Interviewer: The target is the ribonuclease P protein component.

Its sequence is: MKKGQSSQYSRLVGQRLRLPRAAILRGKERFQTLFSSSTVLRQPHVQLRFRVSPSSEPSQQTAFVVSKRHGNAVTRNRLKRQMRECYRRNQHAWRMEPDLQPTPHRSNALAVDALFMIQSSHVEPSQLETEMLTLMANGQERLKTWVHG

The starting minibinder is: DREELLEEIKEELRELVAEFFKNSRENKYTFEEFEESLEELVKDFKKEKKKYDEDAQDELFDAFVEMVLEELENDEEIEIVFKVFSKVFSQ

A model of the two together, with the target as the first chain:
């Protein structure tokens, strides 16, 4: 049963955040899709695990994980924030352009479920951003191969 | 009140997950022993969360997944966790 009510957080902000709550990976069905089959891409300090599914509208849900071995809560929250901000500024990298879809249909959307995980906390912010961008670019190339296949 | 109860349940769950990983590392589980014991933990969680309504089950699922992922130290553990999650939660 759906409740049909807006989230408290989105109402309280008052100003549109660039990464909305709907973009956060949540729920058994989306996580289960990722657990059962995902593509793994790696960089020295961060990895990306993701899965693509057909959808009537674009949907990008992403989670950011930092293991306890990488530091205290302050350090882990900083790393999560850095990954989230980099993703937010570049989230369009997952959008498939119409000419990359083989179907003649008007709908050309994909649902992407993604998980970014820190591999090592010994990374400068600029290097982490470079690695995140590389992962997203390589992920987009995998989307093209998957679609055209 | 409801939020308070749910947060208490999440804290108990966090302690359970933390204790599992502590025991696994102190007893130097092989990857096979880790996988078998993790499967038991995940099955127990799946069973226990059914005692709650659907909204609470969703929140507990998300929390449990995050708590487990935060404990992982290497790629082998990640692969095993994904395998076990896929197996147990698909049933």
């Amino acid at each position: 049963m759906k409740k049909g009510q807006s989230s408290q957080y989105s109402r309280l902000v008052g100003q549109r955040l660039r990464l909305p709550r709907a973009a956060i990976l949540r729920g058994k069905e989306r996580f289960q899709t990722l657990f059962s089959s995902s593509t793994v891409l790696r960089q020295p300090h961060v990895q990306l695990r993701f899965r693509v599914s057909p959808s009537s509208e674009p949907s990008q849900q992403t989670a950011f994980v930092v293991s306890k071995r990488h530091g205290n809560a302050v350090t882990r929250n900083r790393l999560k924030r850095q990954m989230r901000e980099c993703y937010r500024r570049n989230q369009h990298a997952w959008r498939m352009e119409p000419d990359l879809q083989p179907t003649p249909h008007r709908s050309n959307a994909l649902a992407v479920d993604a998980l970014f995980m820190i591999q090592s906390s010994h990374v400068e912010p600029s290097q982490l951003e470079t690695e995140m961008l590389t992962l997203m670019a390589n992920g987009q190339e995998r989307l093209k191969t998957w679609v055209h296949g | 009140d409801r939020e308070e109860l749910l947060e208490e349940i999440k804290e108990e769950l966090r302690e359970l997950v933390a204790e599992f990983f502590k025991n696994s590392r102190e007893n130097k589980y092989t990857f096979e022993e880790f996988e078998e014991s993790l499967e038991e933990l995940v099955k127990d969680f799946k069973k226990e969360k059914k005692k709650y309504d659907e909204d609470a089950q969703d929140e507990l699922f998300d929390a449990f997944v995050e708590m487990v992922l935060e404990e992982l130290e290497n790629d082998e553990e990640i692969e095993i966790v994904f395998k076990v999650f896929s197996k147990v939660f698909s049933q």

All structures and changes in binding discussed here are predictions, not measurements.

How does the binder fare with E70L/D75H/F82R?

Designer: It ranks far below the starting design. Originally, binder E70 forms a salt bridge with target K80, binder D75 pairs with target R42, and binder F82 rests against target L34, F35, R49 and L115. The mutant has no reliable pose. Removing acids and placing arginine beside target R49 plausibly suits this basic surface poorly.

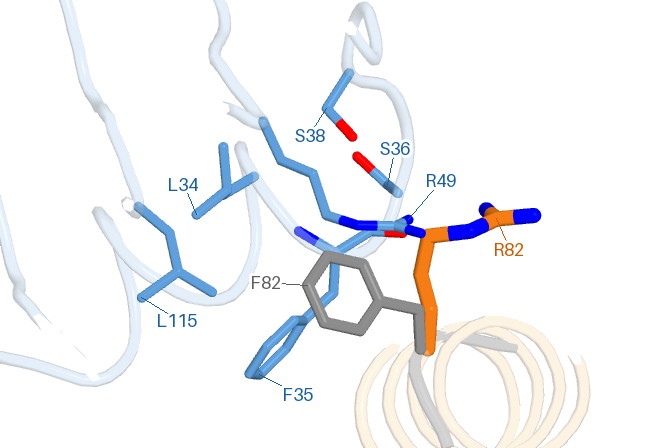
F82R is laid onto the earlier design's pose near target L34, F35, R49 and L115, with the old side chain gray, the new one orange and target residues blue. In every panel, a dashed line is a polar contact in that particular model; the text counts only contacts that most of the models share.

Interviewer: What does D75E do, in helix 4?

Designer: Computed binding is essentially unchanged. Glutamate keeps the salt bridge to target R42 and the hydrogen bond to target Q47, and its longer side chain also reaches target R49. That brings no clear gain, so the starting design remains the current lead.

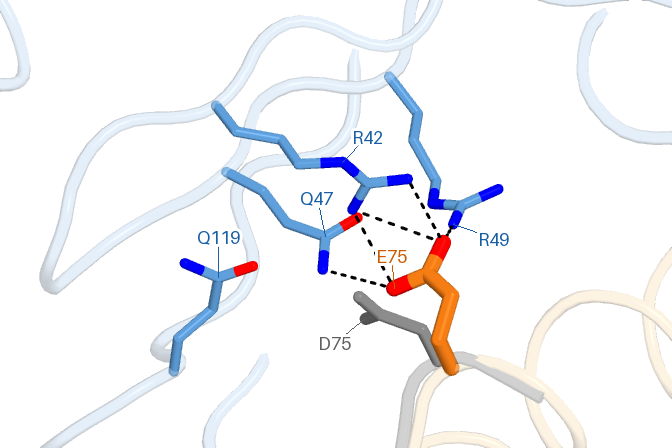
D75E is shown with target R42, Q47 and R49.

Interviewer: And D55E/L69V/E79Q?

Designer: Predicted affinity decreases sharply. In the current lead, L69 touches target V65, E79 pairs with target R49, and D55 has no lasting partner. Valine has less reach and glutamine lacks the charge, so either could matter, but the mutant cannot be placed with confidence.

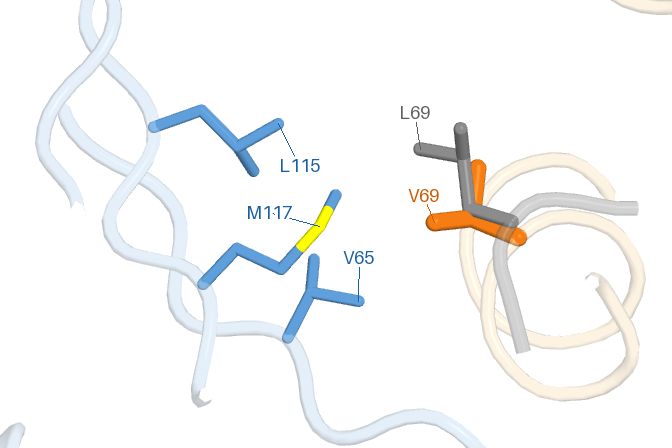
L69V is shown with target V65, L115 and M117.

Interviewer: What happens with F61K/L72V/I78L?

Designer: These mutations are predicted to destabilize the complex greatly. Binder F61, in helix 3, normally lies against target G27, K28 and F31. The backbone of binder L72 bonds to target S67, and binder I78 meets target R49 and M117. No dependable pose emerges, though swapping a ring for a positive charge near target K28 may contribute.

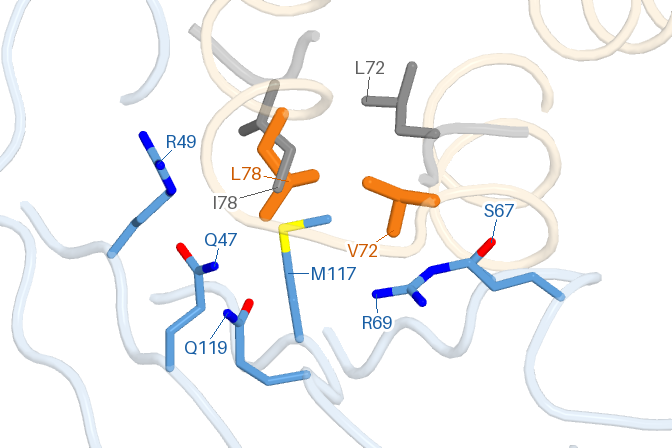
I78L and L72V are laid onto the earlier design's pose near target R49, S67, R69 and M117.

Interviewer: How about E66I, in helix 3?

Designer: It ranks higher and becomes the current lead. Glutamate's salt bridge to target K80 gives way to light contact between isoleucine and target F31 and V65, while binder L69 gains contact with target L115. I infer that this partly hydrophobic spot suits a nonpolar side chain better than an acid.

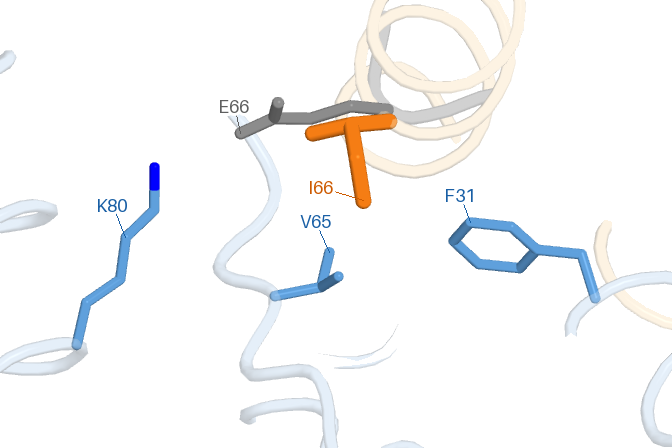
E66I is shown with target F31, V65 and K80.

Interviewer: On that background, what comes of F61D/L69Y/E73Y?

Designer: Computed binding goes down steeply. Aspartate removes the ring lying against target F31, and tyrosine at 69 may crowd the space that leucine fills beside target V65 and L115. Binder E73, in the loop, previously touches target R69. The new pose is too uncertain to say which contacts survive.

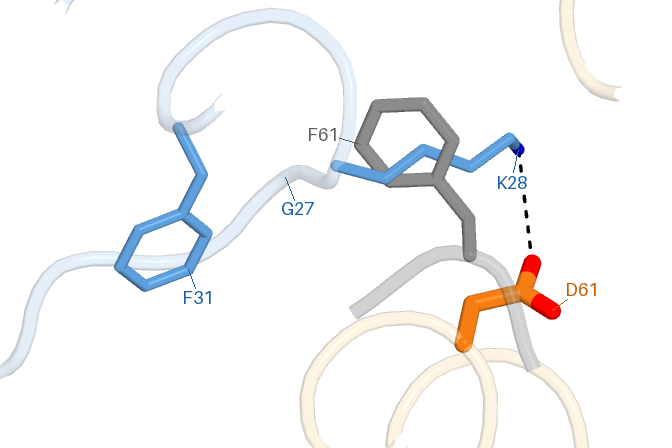
F61D is shown with target G27, K28 and F31.

Interviewer: Where does F61Y/E73I/F82W rank?

Designer: Far lower than the current lead. Each new side chain keeps its predecessor's contacts, and W82 adds a hydrogen bond to the backbone of target L34. Elsewhere, however, binder D75 and I78 lose the contacts they have with target R49 in the current lead. Binder S86 loses its backbone bond to target Q32, and binder K49 approaches the like-charged target K28. The bulkier rings may be shifting the surrounding interface.

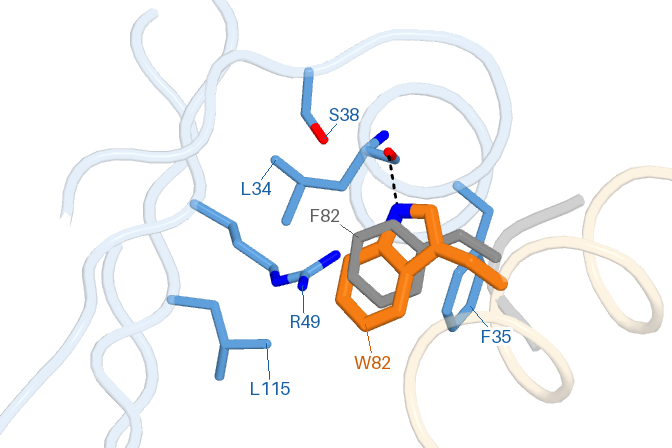
F82W is shown with target L34, F35, R49 and L115.

Interviewer: What is the prediction for F61M/E70D/I78V?

Designer: It is predicted to diminish binding severely. Methionine replaces the flat ring against target F31, aspartate shortens the acid that reaches target K80, and valine trims the side chain beside target R49 and M117. There is no trustworthy pose to inspect, but the result suggests that shape and reach matter even when charge and hydrophobic character are preserved.

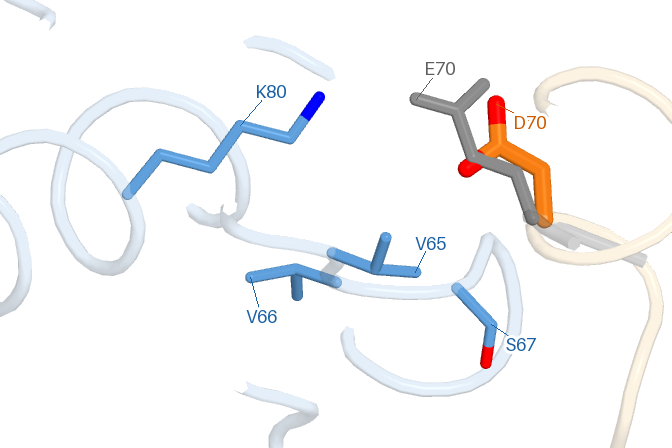
E70D is shown with target V65, V66, S67 and K80.

Interviewer: What about R14D/I66Y/D75E?

Designer: Predicted affinity increases, and this design takes over as the current lead. In helix 1, R14 has no steady partner, whereas D14 forms a salt bridge with target K68. Where I66 only grazes the surface, Y66 settles against target F31, A63 and V65 and hydrogen bonds to the backbone of target L25. E75 keeps the partners D75 already has on this background, target R42, Q47 and R49. Since D75E alone is neutral in the starting design, the gain probably comes from D14, Y66 or both.

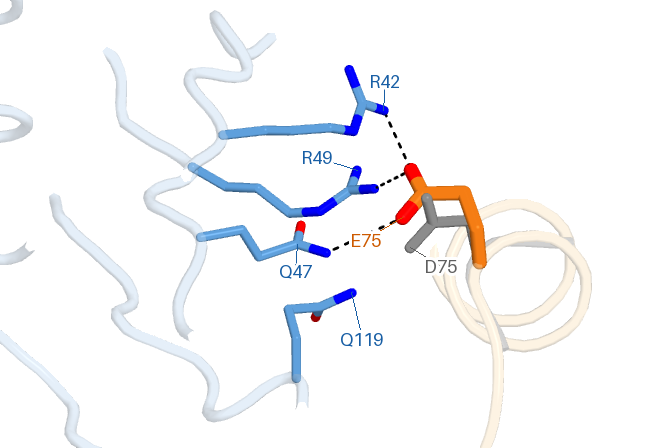
D75E is shown beside target R42, Q47, R49 and Q119.

Interviewer: How does F61T/E70G/S90T compare?

Designer: It ranks lower. T61 loses the ring's contacts with target G27, K28 and F31. G70 retains the backbone bonds to target S67 and K68 but has no side chain to pair with target K80. T90 sits more closely against target Q32 than serine does, and binder D62 gains a salt bridge with target R26, apparently without making up for the losses.

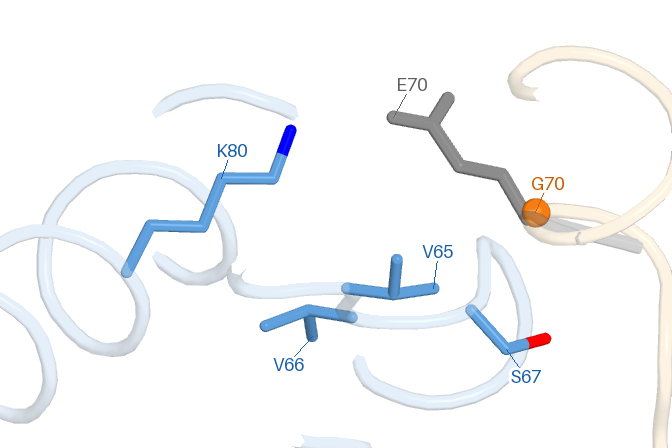
E70G is shown with target V65, V66, S67 and K80.

Interviewer: And E73H/F85M/F89L?

Designer: This combination is predicted to stabilize the complex and is carried forward as the current lead. H73 still leans on target R69, and M85 on target F35. Further along helix 4, F89 touches target Q32 and makes a backbone bond to target K28, whereas L89 contacts target F35 instead. Nonaromatic side chains may fit around that ring more easily, though no single mutation can take the credit.

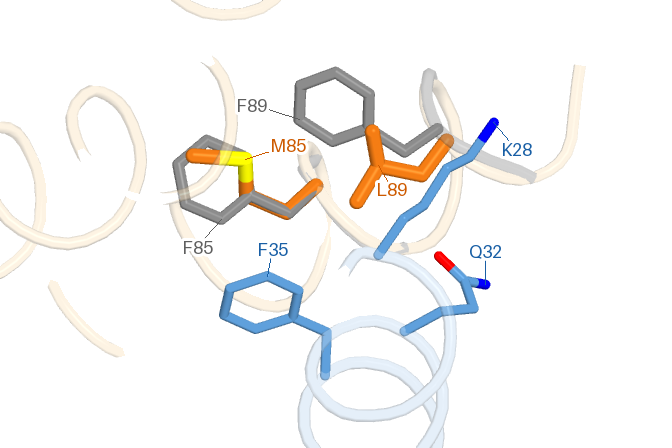
F89L and F85M are shown with target K28, Q32 and F35.

Interviewer: What does S86G do?

Designer: The ranking stays about level, and the current lead keeps serine. S86 rests on target F35 and S36, while glycine only brushes those residues and target Q32. The serine side chain therefore seems to contribute little.

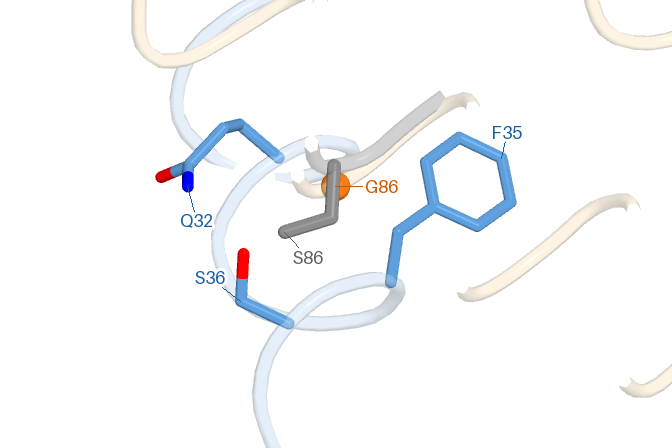
S86G is shown with target Q32, F35 and S36.

Interviewer: What follows from Y66F/E70H/S86P?

Designer: Computed binding goes down. F66 keeps the ring contacts but lacks the hydroxyl that bonds to target L25. H70 touches target V65 and K80, with a hydrogen bond to the latter replacing the salt bridge. P86 keeps serine's contacts and adds a backbone bond to target Q32, though proline can strain a helix. Binder F61 also loses target G27 and F31. New contacts from binder L69 to target F35 and binder E79 to target R42 apparently do not compensate.

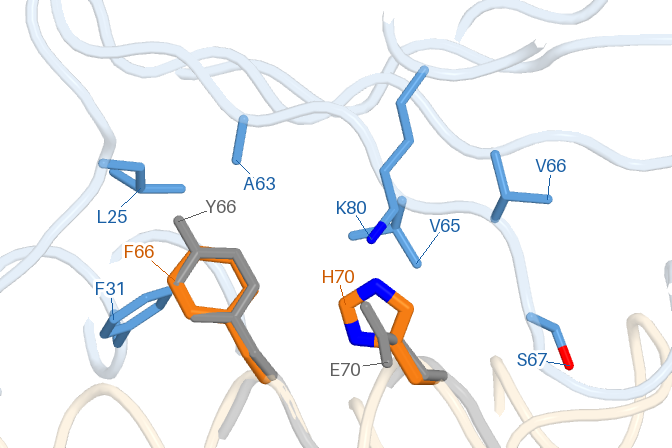
E70H and Y66F are shown with target L25, F31, V65 and K80.

Interviewer: How does F61D/F82Q/M85L fare?

Designer: It ranks far below the current lead. D61 forms a salt bridge with target K28 but gives up target G27 and F31. Q82 hydrogen bonds to target R49 but gives up target L34 and L115. L85 still touches target F35, while binder L89 no longer does. The new polar contacts look like poor substitutes for buried aromatic surface.

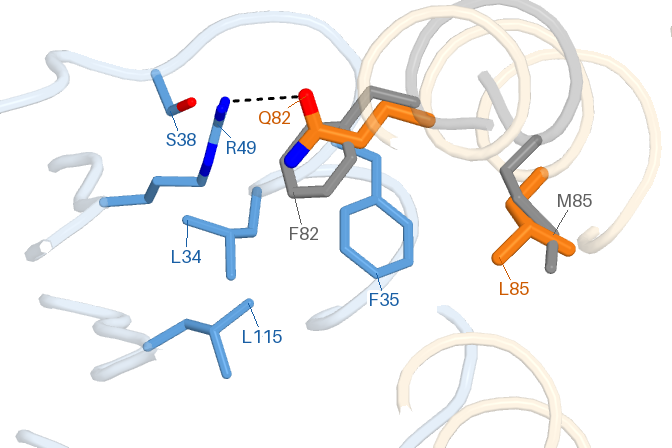
F82Q and M85L are shown with target L34, F35, R49 and L115.

Interviewer: And F82Y on its own?

Designer: Predicted affinity decreases. Tyrosine stays against target F35 and R49 but loses phenylalanine's contacts with target L34 and L115. The only addition is a hydroxyl, which suggests that this largely hydrophobic site has little tolerance for extra length or polarity.

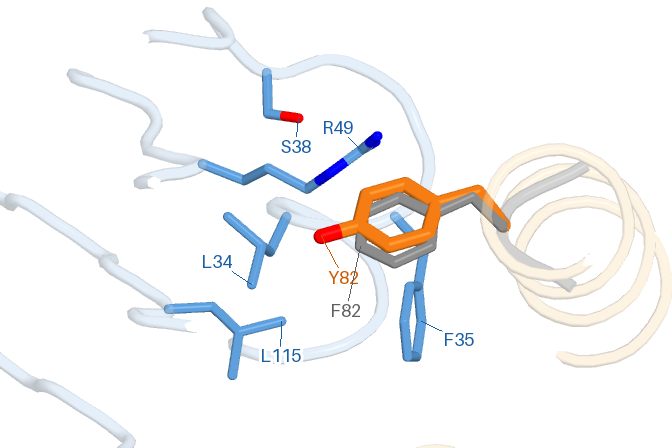
F82Y is shown with target L34, F35, R49 and L115.

Interviewer: What happens with V65E/E71T/E75I?

Designer: These mutations are predicted to diminish binding greatly. In the current lead, binder V65 lies against target F31 and F35, binder E71 pairs with target K68, and binder E75 pairs with target R42 and R49. The mutant has no convincing pose. Placing a charge against aromatic rings while removing acids from their basic partners is a plausible cause.

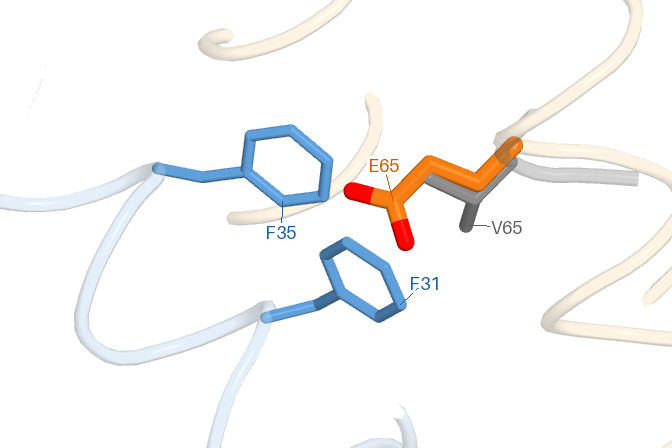
Binder V65E is laid onto the earlier design's pose near target F31 and F35.

Interviewer: Which design is best overall?

Designer: The one carrying R14D/E66Y/E73H/D75E/F85M/F89L. It ranks far higher than the start, and its interface is predicted with confidence.

Its sequence is: DREELLEEIKEELDELVAEFFKNSRENKYTFEEFEESLEELVKDFKKEKKKYDEDAQDELFDAFVYMVLEELHNEEEIEIVFKVMSKVLSQ

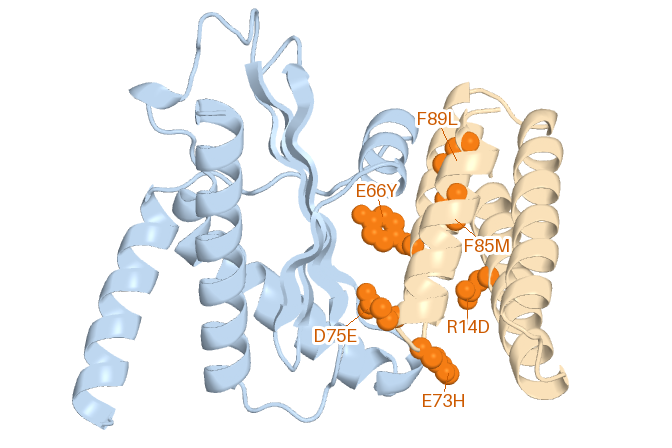
The whole final complex is shown with the target pale blue, the binder pale orange and the side chains that differ from the start as orange spheres.

Interviewer: So what does this target want from a binder?

Designer: The predictions favor a hydrophobic face on helices 3 and 4, centered on target F31 and F35. That means phenylalanine at binder positions 61 and 82, supported by nonpolar side chains at 65, 69, 78, 85 and 89. Only for 82 does a single mutation isolate that preference. Binder position 66 favors isoleucine over an acid, and in the best design a tyrosine there both fills the space and bonds to the target backbone.

Around that face, the favored designs set acids against the target's basic residues: binder E70 with target K80, binder D14 and E71 with target K68, binder E75 with target R42 and R49, and binder E79 with target R49. Either acid serves at binder position 75, and 86 tolerates glycine.

The predictions argue against larger or more polar residues at binder position 82. On the less direct evidence of combined mutations, they also disfavor replacing binder F61, putting a charge at binder position 65, and shortening or neutralizing binder E70.